# Minibinder mutants against PuuR

The target was the HTH-type transcriptional regulator PuuR from Alphaproteobacteria.

Target sequence: MIQSDLTKTKSLGADLRALRKARGLTLSDLASALDRSVGWVSQVERDLSEPSVFDLKQIAKTLEVPVSILFGQAQTPAQEAGIIVRKHARRPIGSKEQGLVEELLSPDLTDDFEMVHSTFDSGATMEEAVTRPTQEVGYLVSGKLDLVIGGQSFTVSAGDSFRIKGASYQWANPYSEPAVAIWVIAPPVY

Starting binder: SAREERKRRAKERMKEFRERRKRSTDPRERRLYQEAEDAVGYIDQYHEAIHEAREKMERNGGPNSADLAEIKGWKFLVEYKQKYLAEVQRQLAQ

Predicted structure:
């Protein structure tokens, strides 16, 4: 009955496995990076061993994610776990871009896509163009956002959607109001 | 300091649970005391992680979304594990 908070939910192990696979790492690759046995990593992914704070930080570093993405549905009612994400229970996804706040809308990391809620403050801009081996569709909920996709410039407004399919892209919000967008990204790249 | 005091109190609580476990002959009580000791240890680790993240933000000239997200996550785990510990202690009192 009484178990560790992270392993009792049974979402941490599955989330870690999903992240490891998204990074193209084998169990052996992850174990080697953590200076741990393959057996221990396997047990963590099956929620049979509870990682320490140090382990969680090292796992997050190795998988190139903020440690916060691993803090699953610990406060989610059992009947909603894996189904409902309440607005104030979204997993924060850190961003190094100033003025960008991202939160995961997906209940866990095990889907073939990720769904992200992004808020772009007035004046926020992406410093460098990014290219990912993904198919992405975005929908602008409010505000305006400038996009450069495949070298071509666009401005989108509330109600518009856009697609990025392996193309280089960059965004900016040079406008006076925040912009809010929903992104669906497949495969997930977190 | 308040941080050093919290760490000392955590060690004292863990020692008390460990000693109570050693004196108990009831397998259920022994398990619950071990779970209580472990929970106190994790709570202390989470508080240390919060402290480290706040120091990082100060060195880097203030908060960014990644550091704030990390702190929020550790705070979540503190609250969760505190509730877990309270339940363990409630069962010990039965």
């Amino acid at each position: 009955m009484i178990q560790s908070d992270l392993t009792k939910t049974k979402s941490l192990g599955a989330d870690l496995r999903a992240l490891r696979k998204a990074r193209g790492l084998t169990l052996s690759d992850l174990a080697s990076a953590l200076d741990r046995s393959v057996g221990w990593v396997s047990q963590v992914e099956r929620d049979l061993s509870e990682p320490s704070v140090f382990d969680l930080k090292q796992i997050a570093k190795t998988l190139e994610v903020p440690v916060s993405i691993l803090f699953g549905q610990a406060q989610t009612p059992a009947q909603e776990a894996g189904i409902i994400v309440r607005k104030h229970a979204r997993r924060p996804i850190g961003s190094k871009e100033q003025g960008l706040v991202e939160e995961l809308l997906s209940p866990d990391l095990t889907d073939d896509f990720e769904m992200v809620h992004s808020t772009f403050d007035s004046g926020a801009t992406m410093e460098e163009a990014v290219t990912r081996p993904t198919q992405e569709v975005g929908y602008l909920v409010s505000g305006k956002l400038d996009l450069v996709i495949g070298g071509q410039s666009f401005t989108v407004s509330a109600g518009d959607s856009f697609r990025i399919k392996g193309a280089s892209y960059q965004w900016a919000n040079p406008y006076s109001e925040p912009a809010v967008a929903i992104w669906v990204i497949a495969p997930p790249v977190y | 300091s308040a941080r050093e005091e919290r760490k000392r109190r955590a060690k004292e609580r863990m020692k008390e649970f460990r000693e109570r476990r050693k004196r108990s002959t009831d397998p259920r009580e022994r398990r619950l005391y071990q779970e209580a000791e472990d929970a106190v240890g994790y709570i202390d680790q989470y508080h240390e992680a919060i402290h480290e993240a706040r120091e990082k933000m100060e060195r880097n000239g203030g908060p960014n979304s990644a550091d704030l997200a990390e702190i929020k996550g550790w705070k979540f785990l503190v609250e969760y594990k505190q509730k877990y510990l309270a339940e363990v202690q409630r069962q010990l009192a039965q």

All structures and binding outcomes here were computed, and none was measured experimentally.

## Mutant 1

Binder tyrosine 42 (helix 2) was changed to phenylalanine and phenylalanine 76 (helix 3) to tryptophan. Their original contacts were unknown, as the starting design could not be placed reliably.

Predicted binding went up, and this mutant became the parent. Phe42 rested against target Glu50, and Trp76 against target Ala74 and Gln75. Losing a hydroxyl or gaining ring surface may have improved packing, but the two were not separated.

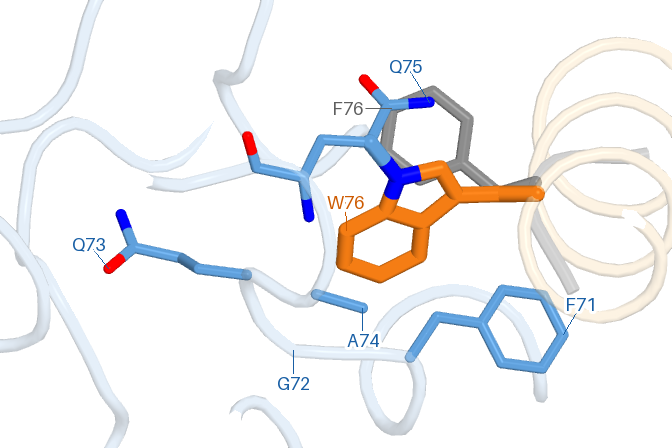
Phenylalanine 76 to tryptophan near target Phe71 to Gln75, with the old side chain gray, the new one orange and target residues blue. These views use one predicted model apiece and draw its polar contacts as dashes; only those that persist from model to model count as bonds in the text.

## Mutant 2

Binder Phe42, which lay against target Glu50, was mutated to valine.

The mutant was classed as strongly affinity-reducing in the prediction. No reliable pose emerged. Short, branched valine probably could not replace the ring's broad contact.

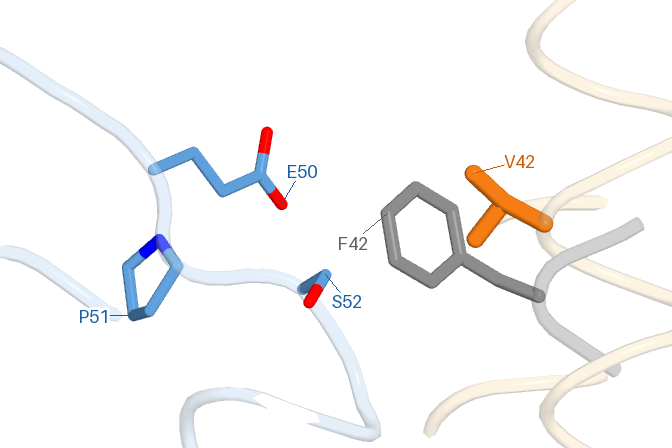
Phenylalanine 42 to valine beside target Glu50, Pro51 and Ser52.

## Mutant 3

Binder helix 3 received serine 65 to lysine, tryptophan 74 to leucine and tryptophan 76 to glutamine. Ser65 had grazed target Gly94, Ser95, Leu100 and Val101. Trp74 had covered target Val53, Leu56, Lys57, Val67 and Phe71, and Trp76 had met target Ala74 and Gln75.

Against the target, this variant was predicted to perform far worse than the parent. Its placement was uncertain. Crowding by lysine or lost aromatic surface could have contributed, though no single mutation could be blamed.

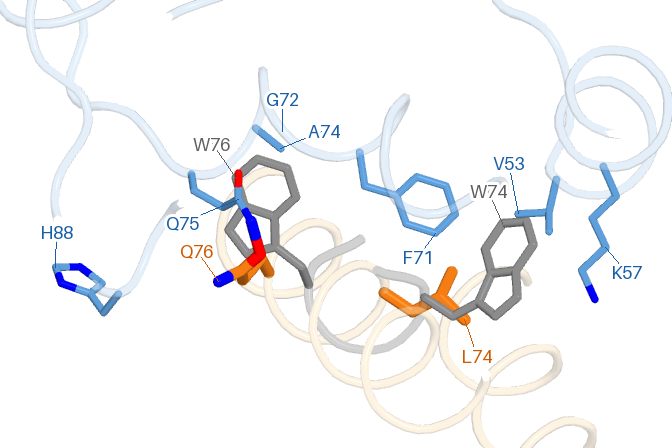
Tryptophan 76 to glutamine and tryptophan 74 to leucine, with target Val53, Phe71, Ala74 and Gln75.

## Mutant 4

Binder tyrosine 80 was changed to threonine in helix 3, where its ring had contacted target Thr9 and Ala74.

Modelled binding rose, making this the new parent. The pose shifted, and Thr80 met target Leu6 and Thr7. The smaller side chain may have let the helix settle differently against the target's N-terminal region.

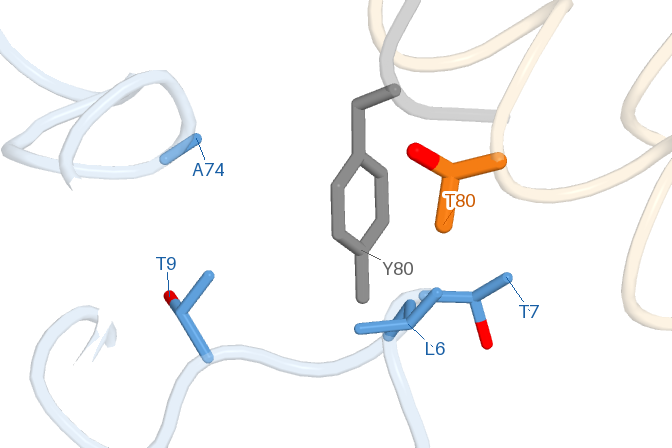
Tyrosine 80 to threonine among target Leu6, Thr7, Thr9 and Ala74.

## Mutant 5

Binder glutamate 87, which only brushed target Ile2 from helix 3, was mutated to alanine.

The computed classification was affinity-neutral, and the parent was kept. Ala87 made the same faint contact, suggesting that the carboxylate had contributed little.

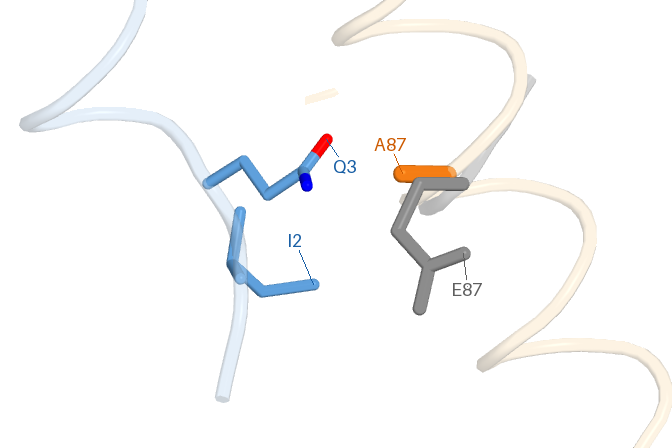
Glutamate 87 to alanine near target Ile2 and Gln3.

## Mutant 6

Binder phenylalanine 42, the partner of target Glu50, was changed to isoleucine.

This variant fell far below the parent in predicted binding. Ile42 held no lasting contact, and binder Gln45 lost its hydrogen bond to the target Val53 backbone. Together with valine, this suggested that hydrophobicity alone could not substitute for the flat ring.

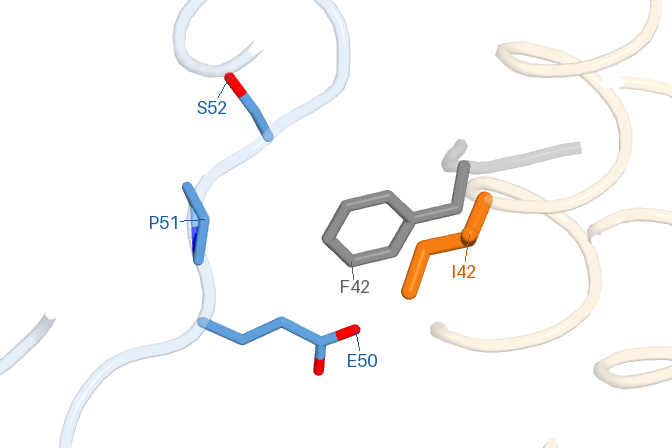
Phenylalanine 42 to isoleucine beside target Glu50, Pro51 and Ser52.

## Mutant 7

Binder glutamine 91, which leaned on target Ile2 from the end of helix 3, was mutated to histidine.

Predicted binding stayed put, so the mutation was not kept. His91 found no steady partner, while binder Glu35 picked up target Met1. The loss and gain may have cancelled out.

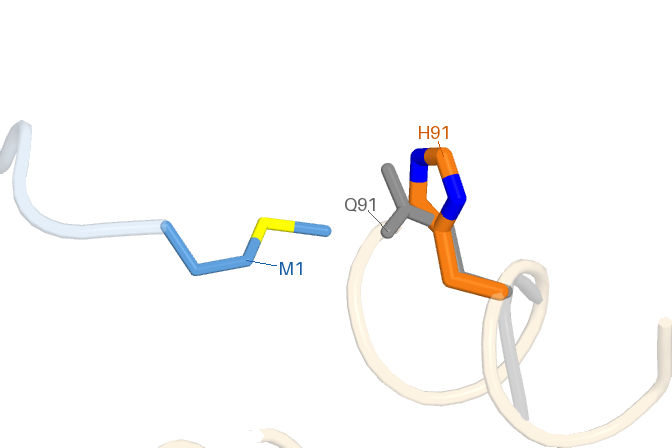
Glutamine 91 to histidine near target Met1, with the old binder overlaid on the new pose.

## Mutant 8

The binder received glutamate 35 to glutamine and glutamate 52 to aspartate in helix 2, plus tryptophan 74 to valine. Glu35 had skimmed target Ile2, and Glu52 had formed a salt bridge with target Lys57. Trp74 had covered target Val53, Leu56, Val67 and Phe71.

The prediction classed this mutant as sharply affinity-reducing. It had no dependable pose. Valine may have been too small for the hydrophobic patch, or aspartate too short for the salt bridge, but neither was tested alone.

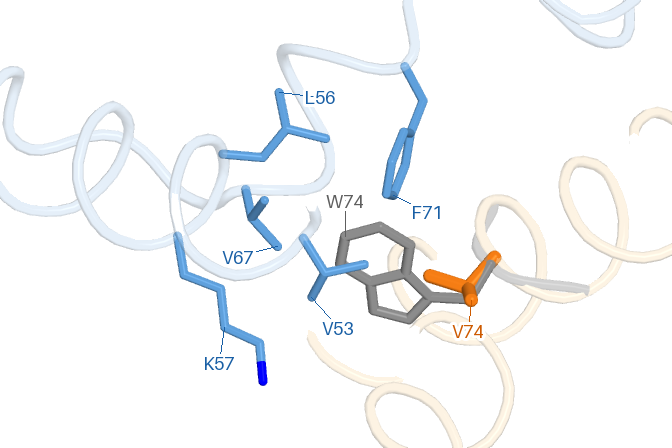
Tryptophan 74 to valine, overlaid on the parent's pose, with target Val53, Leu56, Lys57, Val67 and Phe71.

## Mutant 9

Binder tryptophan 74 was changed to leucine, lysine 81 to aspartate and glutamine 91 to leucine. Trp74 had occupied the patch around target Phe71, and Gln91 had touched target Ile2. Lys81 had packed against and hydrogen-bonded to target Thr7 while ion-pairing with target Glu50.

The variant was expected to bind much less well than the parent. In a different pose, Leu74 met target Val38, Asp81 paired with target Arg46, and Leu91 touched target Ile2. Placing a negative charge near target Glu50 plausibly disfavored the earlier arrangement, although that mutation was not isolated.

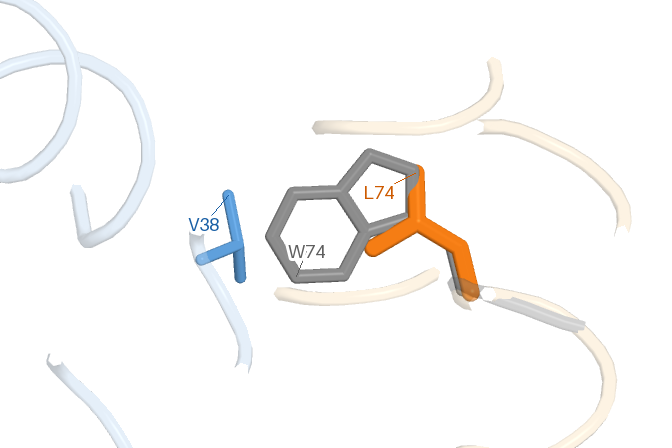
Tryptophan 74 to leucine near target Val38, with the old binder overlaid on the new pose.

## Mutant 10

Binder helix 3 received glutamate 70 to lysine, tyrosine 84 to arginine and glutamate 87 to isoleucine. Glu70 had rested on target Val67 and Tyr84 on target Ile2, which Glu87 had only brushed.

Computed binding dropped steeply. No convincing pose was found. Lys70 may have been repelled by nearby target Lys57, or the Tyr84 ring may have been missed.

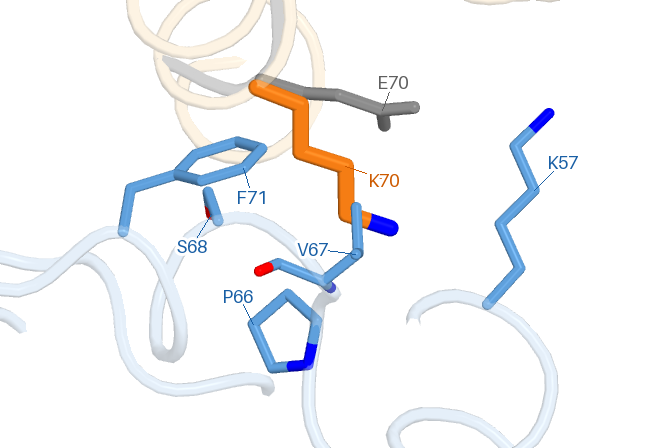
Glutamate 70 to lysine, overlaid on the parent's pose, with target Lys57, Val67 and Phe71.

## Mutant 11

Binder glutamate 70, in contact with target Val67, was mutated to proline.

The predicted class was affinity-reducing. Pro70 only grazed target Val67, Ser68 and Phe71. Proline is short and lacks a backbone amide hydrogen, so it probably reduced packing and strained helix 3.

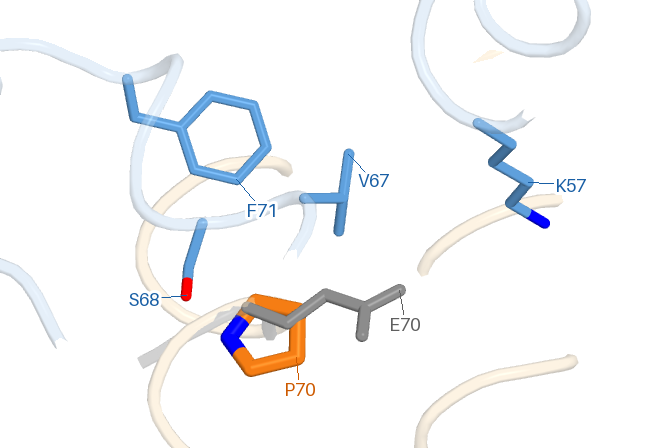
Glutamate 70 to proline near target Lys57, Val67, Ser68 and Phe71.

## Mutant 12

Binder tyrosine 46 was changed to tryptophan in helix 2, where it had pressed against target Val53.

In the model, this variant performed far worse than the parent. It could not be placed with confidence, perhaps because the larger indole did not fit beside that valine.

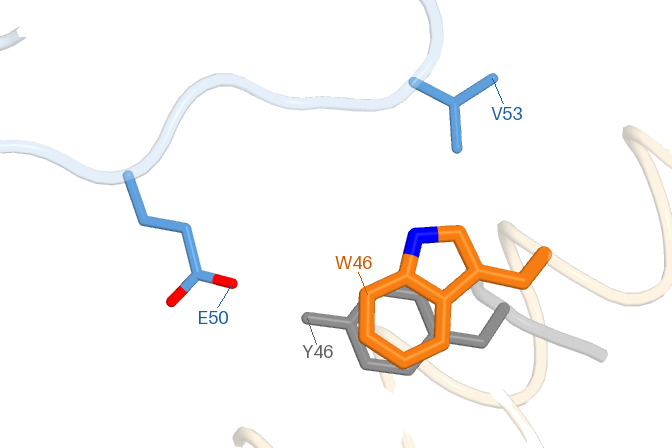
Tyrosine 46 to tryptophan near target Glu50 and Val53.

## Mutant 13

Binder tryptophan 74, seated on target Val53, Leu56, Val67 and Phe71, was mutated to leucine alone.

Predicted binding went up, and this became the parent. The pose shifted, with Leu74 on target Val53 and Phe71. Binder Gln45 gained target Ser52, while binder Ser65 packed against target Gly94 and hydrogen-bonded to the target Ser95 backbone. The salt bridge from binder Glu52 to target Lys57 was lost.

Leucine apparently preserved hydrophobic contact while letting neighbors approach. The setbacks in mutants 3 and 9 therefore probably involved its companion mutations.

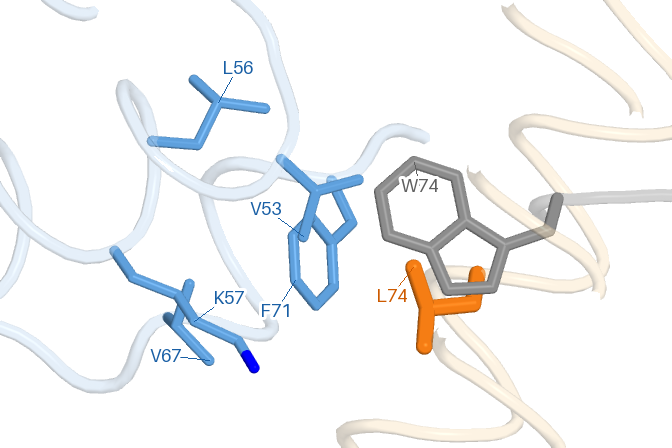
Tryptophan 74 to leucine among target Val53, Leu56, Lys57, Val67 and Phe71.

## Mutant 14

Binder arginine 31 (helix 2) was changed to glycine and glutamine 91 to alanine. Arg31 had lightly touched target Met1 and Ile2, and Gln91 had no steady partner in this parent.

The mutant was computed to be affinity-reducing. Gly31 made no lasting contact, while Ala91 met target Ile2. Binder Asn64, Ser65 and Thr80 gained contacts, but binder Gln45, Glu70 and Lys83 lost their packing with target Val53, Phe71 and Gln75, respectively. These mixed changes gave no clear explanation, though glycine may have loosened the helix.

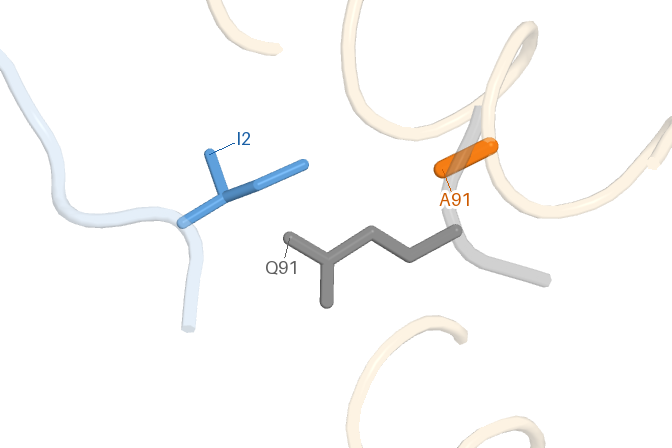
Glutamine 91 to alanine beside target Ile2.

## Mutant 15

The binder received histidine 51 to phenylalanine (helix 2), glutamate 87 to alanine and glutamine 91 to histidine. Only Glu87 had a steady target contact, a faint one with Ile2.

This variant outperformed the parent in predicted binding and replaced it. Phe51 stayed clear of the target, and Ala87 met target Asp5. His91 packed against target Ile2 and Leu6, hydrogen-bonding to target Asp5 and the Ile2 backbone. Binder Glu35 gained a salt bridge with target Lys8, and binder Tyr84 reached target Leu6 and Lys8.

Removing a negative charge near target Asp5 may have helped. However, Ala87 and His91 had each been neutral in an earlier parent, so no mutation could take sole credit.

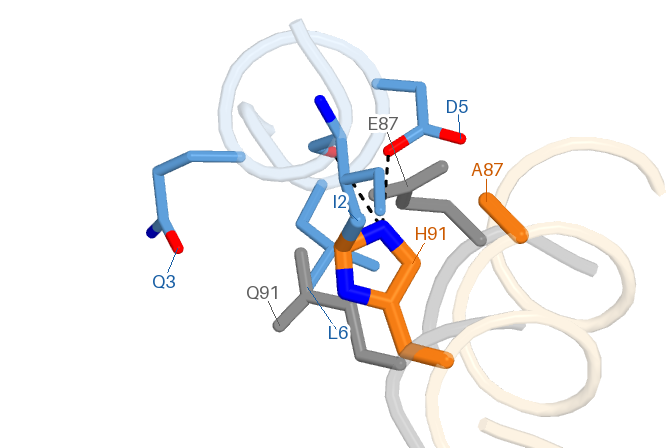
Glutamine 91 to histidine and glutamate 87 to alanine, with target Ile2, Gln3, Asp5 and Leu6.

## Mutant 16

Binder glutamate 35, ion-paired with target Lys8, was mutated to alanine.

Modelled binding held level, and the parent was retained. Ala35 had no steady partner. Binder Tyr84 also lost target Lys8, and binder His91 lost its hydrogen bond to target Asp5. These contacts seemed dispensable, perhaps because water competes for exposed polar groups.

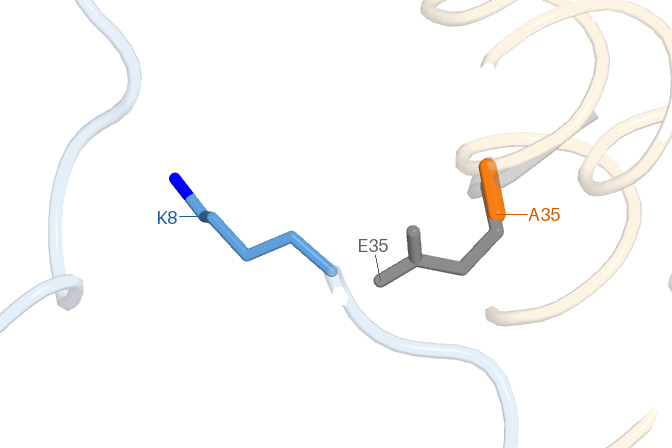
Glutamate 35 to alanine beside target Lys8.

## The resulting design

Mutant 15 was the best overall, with a confident interface and predicted binding far above the start. Its substitutions were Phe42, Phe51, Leu74, Trp76, Thr80, Ala87 and His91.

Final binder: SAREERKRRAKERMKEFRERRKRSTDPRERRLYQEAEDAVGFIDQYHEAIFEAREKMERNGGPNSADLAEIKGLKWLVETKQKYLAAVQRHLAQ

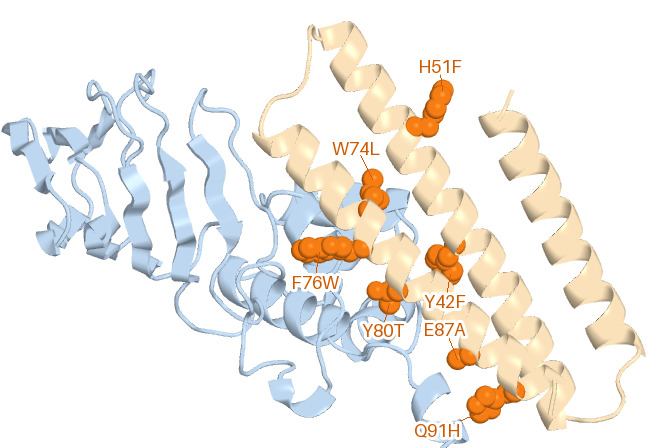
The final complex, with the target pale blue, the binder pale orange and side chains differing from the start as orange spheres.

## What the predictions favored

On binder helix 2, the predictions favored phenylalanine at 42 against target Glu50 and tyrosine at 46 against target Val53. On helix 3, they favored medium-sized, hydrophobic leucine at 74 against target Phe71 and compact threonine at 80, which ended up hydrogen-bonded to target Gln75.

Other binder positions carried the final interface but were less directly tested. Trp76 spread its ring across target Gln73, Ala74 and Ala89 to Pro92. Small, polar Ser65 bonded to the backbone of target Ser95 and Leu100, and Gln45 to that of target Val53. Binder Glu70, Lys81 and Arg90 complemented the charges of target Lys57, Glu50 and Asp5, respectively. Binder Tyr84, Ala87 and His91 covered the target's N-terminal region.

The predictions disfavored valine or isoleucine at binder position 42, tryptophan at 46 and proline at 70. Charge reversals at 70 and 81 also looked risky, though both were seen only alongside other mutations.